A glutamate set in a helix, beside a proline and one turn from a methionine and a phenylalanine, marks this site on an SCP2 domain-containing protein from Actinomycetota. The binder is an antibody Fv. All structures and outcomes here are computed, and none has been checked by experiment.

Target: MNKEIFNYLETVTQSLNINNKDNLNKIYLQIISDEDITTINLGNSNIGFENEVDYLIIKMDESTFFNLKDNKKHPEDLMFDEKIKIKGNLDLLK

Starting design: VH: EVQLVESGGGLVQPGRSLRLSCTASGFSLSDAWMSWVRQAPGKGLEWVAEINNNENEDHTEYAESVKGRFTISRDDSKSIVYLQMNSLRTEDTALYYCTRVLPVVGPNLFRISFFIYVWGKGTTVTVSS VL: DIQMTQSPSSVSASVGDRVTITCRASQSIEYYLNWYQQKPGKAPKLLIYAASYLRSGVPSRFSGSGSGTDFTLTISSLQPEDFASYFCQQTVVYPRTFGGGTKVEME

A model of the two together, with the target as the first chain:
Amino acid sequence: MNKEIFNYLETVTQSLNINNKDNLNKIYLQIISDEDITTINLGNSNIGFENEVDYLIIKMDESTFFNLKDNKKHPEDLMFDEKIKIKGNLDLLK
Amino acid sequence: EVQLVESGGGLVQPGRSLRLSCTASGFSLSDAWMSWVRQAPGKGLEWVAEINNNENEDHTEYAESVKGRFTISRDDSKSIVYLQMNSLRTEDTALYYCTRVLPVVGPNLFRISFFIYVWGKGTTVTVSS
Amino acid sequence: DIQMTQSPSSVSASVGDRVTITCRASQSIEYYLNWYQQKPGKAPKLLIYAASYLRSGVPSRFSGSGSGTDFTLTISSLQPEDFASYFCQQTVVYPRTFGGGTKVEME
Repeated sequence: MNKEIFNYLETVTQSLNINNKDNLNKIYLQIISDEDITTINLGNSNIGFENEVDYLIIKMDESTFFNLKDNKKHPEDLMFDEKIKIKGNLDLLK
Repeated sequence: EVQLVESGGGLVQPGRSLRLSCTASGFSLSDAWMSWVRQAPGKGLEWVAEINNNENEDHTEYAESVKGRFTISRDDSKSIVYLQMNSLRTEDTALYYCTRVLPVVGPNLFRISFFIYVWGKGTTVTVSS
Repeated sequence: DIQMTQSPSSVSASVGDRVTITCRASQSIEYYLNWYQQKPGKAPKLLIYAASYLRSGVPSRFSGSGSGTDFTLTISSLQPEDFASYFCQQTVVYPRTFGGGTKVEME
């Protein structure tokens, strides 16, 4: 569990407007690092995924997260190359 | 290399049907959002139909001008997207592009944009008496 | 449906000129706006997504700005390969409507 990931997620979630806050509890970031998979709830920062009906998971490995965060790769190239995968209700990000 | 190749266009009379095919290569069709966009001669672009990936239940949406007459579908095993066009009208005359739509998560992770990343070369449909 | 109004419908310009194209939405689309370039006889190509994000490989002379209902595509110094038609598209709701297009022509 990289502390830099947690710090960045706090920064990003604080920049959201009020209408998106209710959806954050349904959105998860899943980070794959070697043999470990960590799933983080973006609304409360809890580790783990509850089996919910209405959710969104954004999945990537740790290197992809830093490439996206640090603007080292274009987001569209990461999506096109399937380095970022999205599962669930996309309307939660609107 | 990702490629989209349309076929099945032609000259048809009003009221008839035509099925367009789009052969996709270089990616897994079941993971993709696909759409059809048309362009009448000398005119702008018109979004026609879209089909979501399997994770989103292959949800489909249509422009009002074609709803009830056109059906988008896909056969993932053959890597083909179809546009079934029934009850064709003269105003359906256009170059039809098969397109791959890409959802993109920005650096802040909370905004998704959709855009057409790959366009085919198009297939021409002419509806004329 | 959200209507996208593009202006001007055409512009005559010379190499080196600054060209500005506008796109107005009939209701707020936040920043969910794309810009495409289409050369005669070719399929369109994406230039800009999310109002201001340049697609990988697009020259930096292209820029996008705006949010809500009013958007601008700017070509800071027109090059010979930039004579083309340009289209905006909103993606906030279905149908994902396009603007009517702007043709940039050599003077």

H: and L: mark the binder's heavy and light chains, each numbered sequentially; target residues have no prefix. CDR-H3 covers E76, M79 and F80 and reaches hydrophobic residues around V12 and L93. Each step modifies the reference, the best design so far.

## Step 1: CDR-H3 and CDR-L1

Problem: What does H:N108D/H:F110L/H:Y117D/L:I29V do?

Solution: Predicted affinity is about unchanged, so the reference stays. H:D117 gives up the tyrosine's packing against E76 and F80 and its hydrogen bond to D77. H:L110 trades V12 and T13 for I27, H:D108 remains peripheral, and L:V29 makes no lasting contact. Gains and losses may be cancelling.

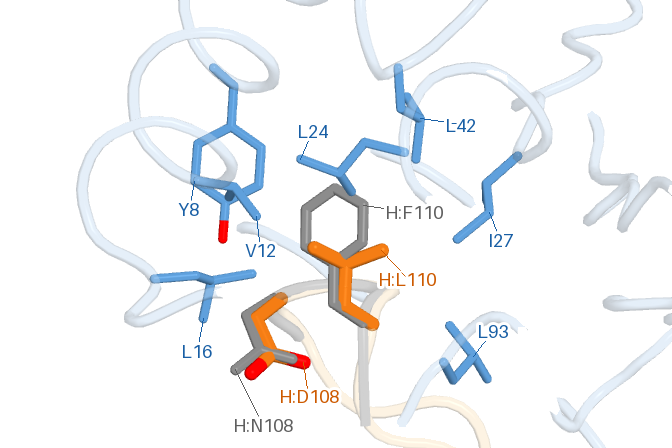
H:F110L and H:N108D near V12, L16 and L93, with old side chains gray, new ones orange and target residues blue. In every panel, a dashed line is a polar contact in that particular model; some don't hold up in repeat predictions, and the text doesn't count them.

## Step 2: Tyrosine to aspartate

Problem: What about H:Y117D alone?

Solution: It is expected to reduce affinity. No reliable pose emerges, but removing a packing ring and placing negative charge beside E76 and D77 are both plausible costs.

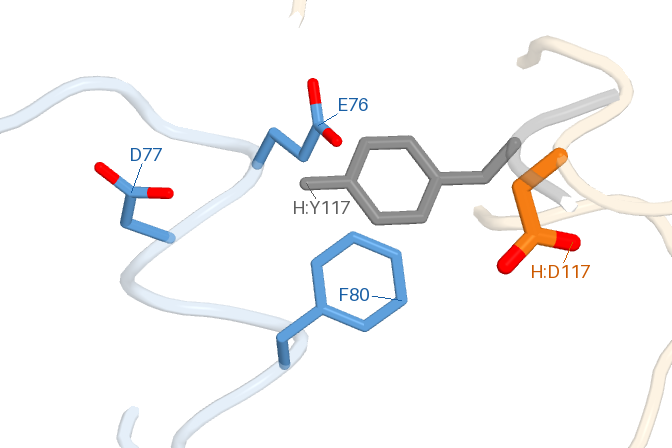
H:Y117D beside E76, D77 and F80.

## Step 3: One more carbon

Problem: How does H:V104L fare?

Solution: Predicted affinity is lower. The CDR-H3 valine rests against P75, E76 and M79. Leucine may be too long for that space, though its placement is uncertain.

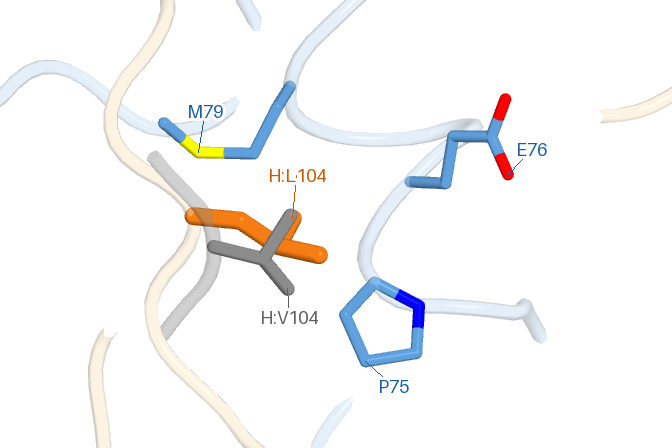
H:V104L with P75, E76 and M79.

## Step 4: Hydrophobic swaps

Problem: What follows from H:V105W/H:F110L/H:I112M/H:Y117F in CDR-H3?

Solution: A large predicted loss, with no dependable structure. Tryptophan may crowd I86, methionine may fit L93 differently, and phenylalanine lacks the hydroxyl for bonding to D77. No single swap can be blamed.

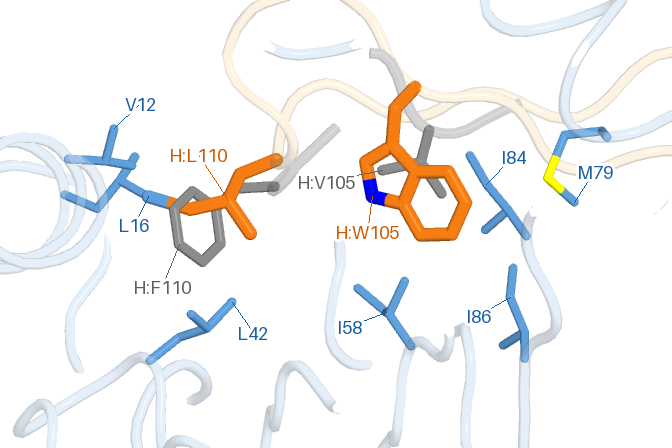
H:F110L and H:V105W among V12, L16, M79 and I86.

## Step 5: An added hydroxyl

Problem: Does H:F115Y matter?

Solution: It is predicted to impair binding. This CDR-H3 phenylalanine lies against E76. The hydroxyl might lack room or a partner, but the pose is too uncertain to tell.

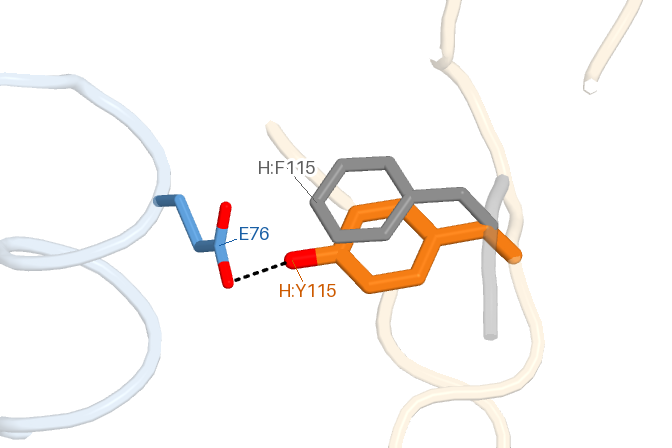
H:F115Y next to E76.

## Step 6: A CDR-H3 pair

Problem: How does H:N108D/H:F110L do by itself?

Solution: The pair is expected to enhance affinity and enters the reference. H:D108 grazes Y8 and V12 as the asparagine does. H:L110 keeps V12 and L16 but gives up T13, L24, L42 and L93, so the contacts do not explain the gain. In step 1, H:Y117D probably masks this benefit.

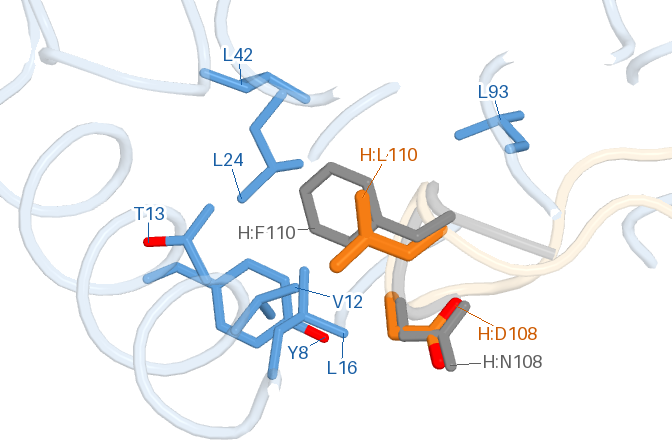
H:F110L and H:N108D with Y8, V12, T13 and L16.

## Step 7: Polar side chains

Problem: Where does H:R100T/H:L102K/H:I112T/H:Y117D lead?

Solution: Predicted affinity is far lower. In the reference, H:L102 contacts E76 and M79, H:I112 contacts L93, and H:Y117 contacts E76 and F80. The variant cannot be placed reliably, but polar replacements probably strip away much of that packing, even with a lysine to complement E76.

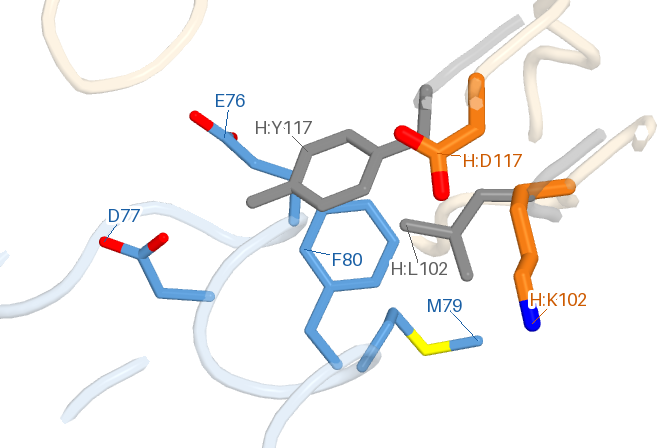
H:L102K and H:Y117D near E76, D77, M79 and F80.

## Step 8: CDR-H3 and CDR-L2

Problem: What is the effect of H:F114L/L:S56Y?

Solution: A predicted loss. H:L114 still meets L90, and L:Y56 still meets H74, but the serine's hydrogen bonds to E76 and D77 disappear. New contacts elsewhere, including a salt bridge from H:E55 to K59, apparently cannot compensate.

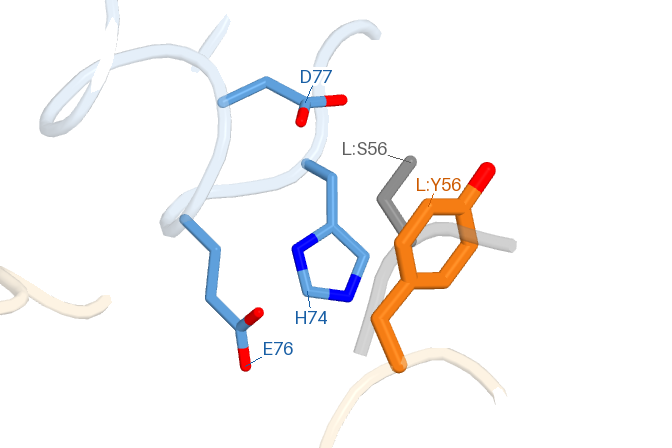
L:S56Y beside H74, E76 and D77.

## Step 9: A ring in CDR-H2

Problem: How does H:N56Y compare?

Solution: It is predicted to improve binding and is carried forward. The asparagine only brushes G88 and N89, and the tyrosine only brushes K87. The benefit may be indirect: H:N54 gains a hydrogen bond to the L90 backbone, H:P103 settles against L90, and H:L110 reaches T13.

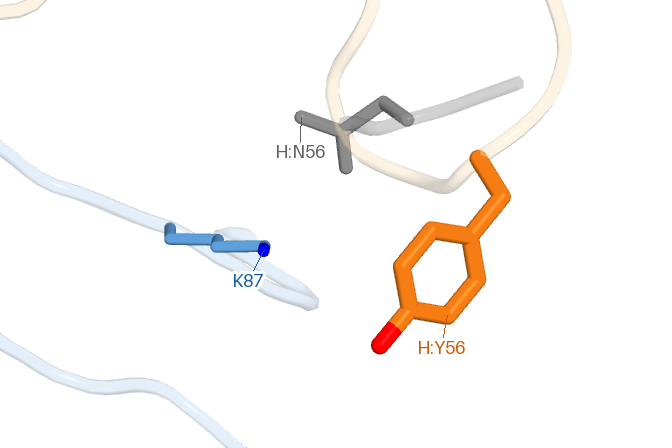
H:N56Y near K87, with the old binder laid onto the new pose.

## Step 10: Across both chains

Problem: What comes of H:N54Y/H:P103T/L:R55Y/L:T91E?

Solution: The set is expected to reduce affinity sharply. H:Y54 bonds to the G88 backbone in place of L90, H:T103 shifts from L90 to I86, L:Y55 leans on E76, and L:E91 hardly reaches K94. Both H:V2 and H:R100 lose F80, which may outweigh the new contacts.

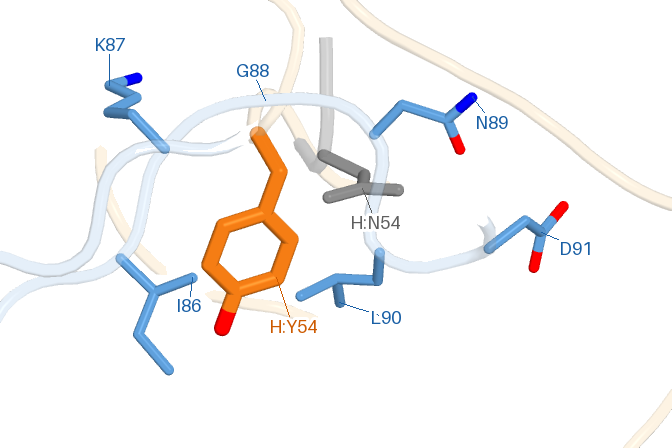
H:N54Y with I86, G88, N89 and L90.

## Step 11: Proline to tryptophan

Problem: What happens with H:P107W in CDR-H3?

Solution: Predicted affinity is much lower. Tryptophan finds N71, K73, H74 and P75, but the backbone hydrogen bond to Y8 is gone, as is the bond from H:N54 to L90. Proline's rigidity may hold the loop in a shape that matters more than added surface.

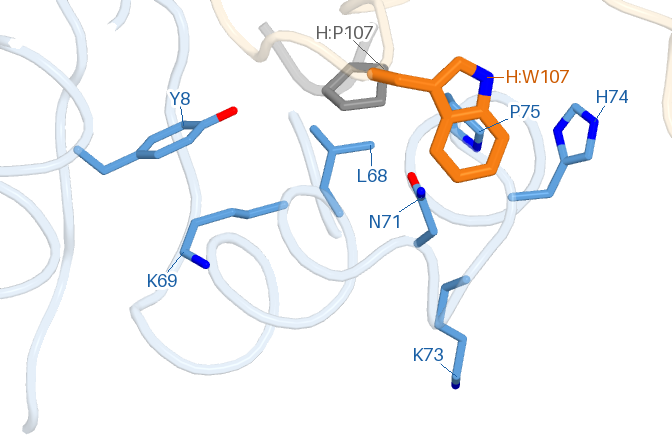
H:P107W among Y8, N71, K73, H74 and P75.

## Step 12: Size and branching

Problem: How does H:N54Q/H:L110W/H:I112L/L:S56Q perform?

Solution: It is predicted to impair binding greatly. H:Q54 loses the L90 hydrogen bond, and L:Q56 the one to D77. H:W110 retains L16 but leaves V12, T13 and L24, while H:L112 adds I86. The larger residues may overshoot spaces suited to short ones.

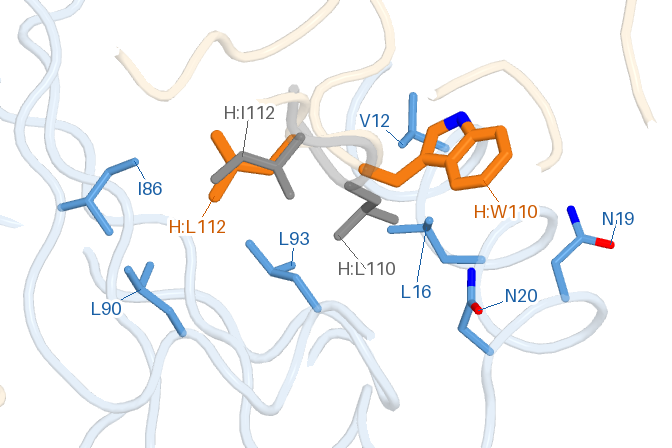
H:L110W and H:I112L near V12, L16, I86 and L93.

## Step 13: Serine to tyrosine

Problem: What does L:S56Y do alone?

Solution: It brings a large predicted loss. Tyrosine keeps the H74 contact and the backbone bond to E76, but loses D77, and two heavy-chain contacts with L90 also go. Every replacement tried here drops the D77 bond, suggesting that serine's short reach positions its hydroxyl well.

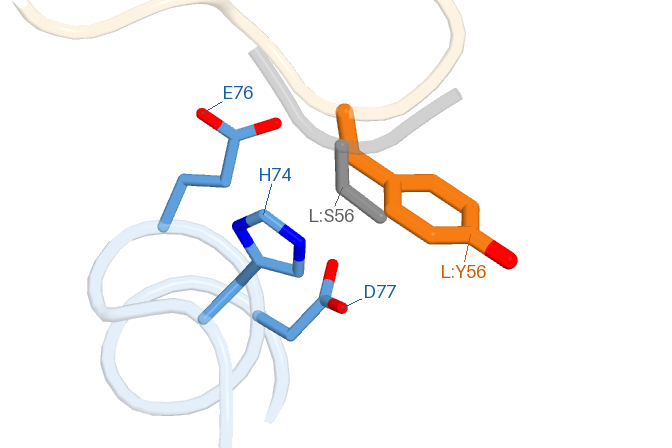
L:S56Y with H74, E76 and D77.

## Step 14: Leucine to asparagine

Problem: Does L:L54N in CDR-L2 make a difference?

Solution: Predicted affinity holds roughly steady, and the swap is not kept. Both residues merely skim H74 and E76, so little seems to depend on this side chain.

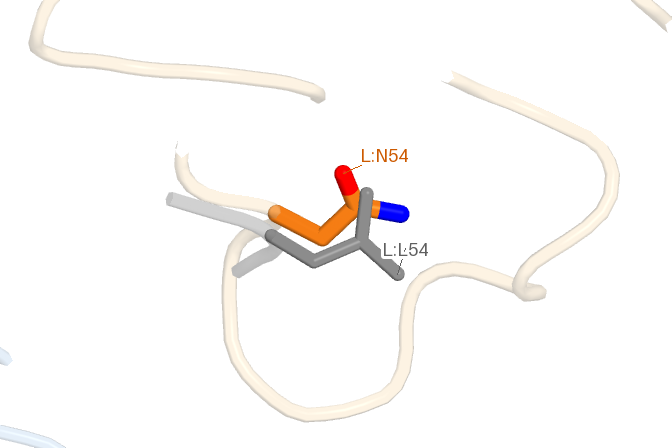
L:L54N, with no target residue close enough to draw.

## Step 15: Amide and aliphatic swaps

Problem: What results from H:N54Q/H:Y117L/L:I29V/L:V92L?

Solution: These swaps are expected to reduce affinity. H:Q54 again loses N89 and L90, and H:L117 keeps F80 but lets go of E76 and D77. The light-chain positions barely engage the target before or after, making the heavy-chain swaps the likelier cause.

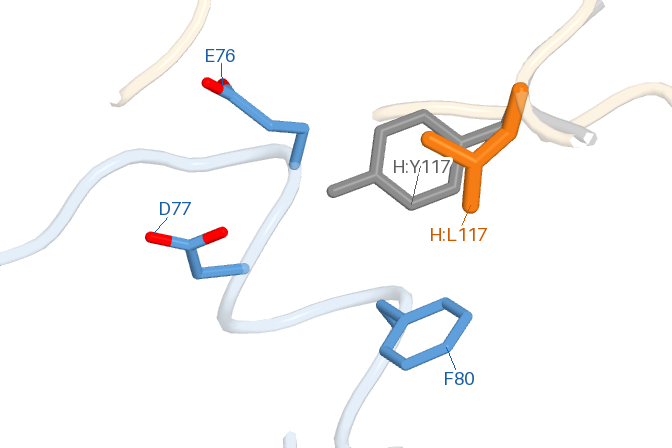
H:Y117L beside E76, D77 and F80.

## Step 16: CDR-H1 and CDR-H3

Problem: How does H:L29F/H:D31N/H:P103V/H:G106L fare?

Solution: Predicted affinity is higher, and this becomes the reference. H:N31 forms a hydrogen bond to E82, which an aspartate would tend to repel. H:S28 also bonds to E82, H:F27 meets F80, and H:Y56 bonds to the G88 backbone, although H:N54 loses its L90 bond. H:F29 has no stable contact, and H:V103 and H:L106 touch only lightly. Removing the charge is an appealing explanation, but no variant isolates it.

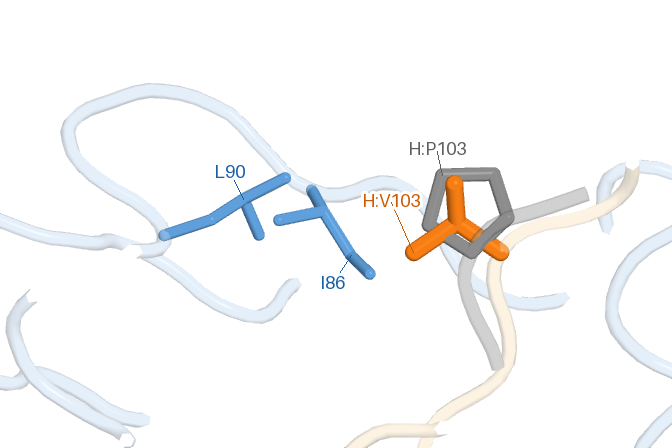
H:P103V near I86 and L90.

## What the target wants

The best design combines H:L29F/H:D31N/H:N56Y/H:P103V/H:G106L/H:N108D/H:F110L, a large predicted gain over the start, with a confidently modelled interface.

Final design: VH: EVQLVESGGGLVQPGRSLRLSCTASGFSFSNAWMSWVRQAPGKGLEWVAEINNNEYEDHTEYAESVKGRFTISRDDSKSIVYLQMNSLRTEDTALYYCTRVLVVVLPDLLRISFFIYVWGKGTTVTVSS VL: DIQMTQSPSSVSASVGDRVTITCRASQSIEYYLNWYQQKPGKAPKLLIYAASYLRSGVPSRFSGSGSGTDFTLTISSLQPEDFASYFCQQTVVYPRTFGGGTKVEME

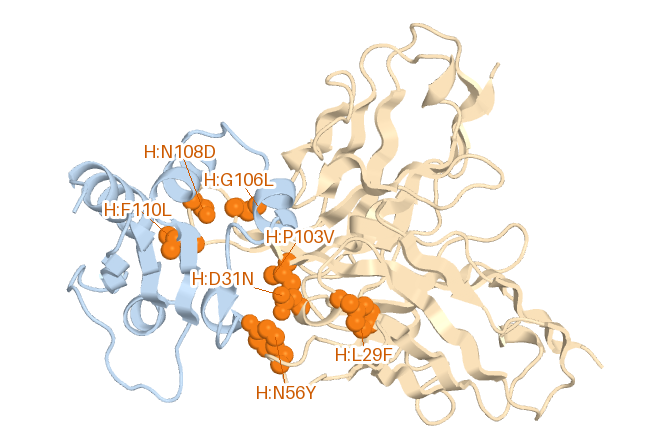
The final complex, with the target pale blue, the binder pale orange and side chains that differ from the start as orange spheres.

The predictions favor closely fitted aliphatic and aromatic side chains over E76, M79 and F80: H:L102, H:V104, H:F115 and H:Y117. They favor a small hydroxyl at L:S56 for D77 and proline at H:P107 beside Y8. Leucine suits H:L110 near V12, at least alongside H:D108, while H:I112 and H:F114 cover L90. At the rim, tyrosine is preferred at H:Y56, and a neutral hydrogen-bond donor at H:N31 appears to suit E82.

They disfavor an acid facing E76 and D77, wholesale polar replacement in CDR-H3, and extra bulk at H:V104, H:P107, H:F115 or L:S56.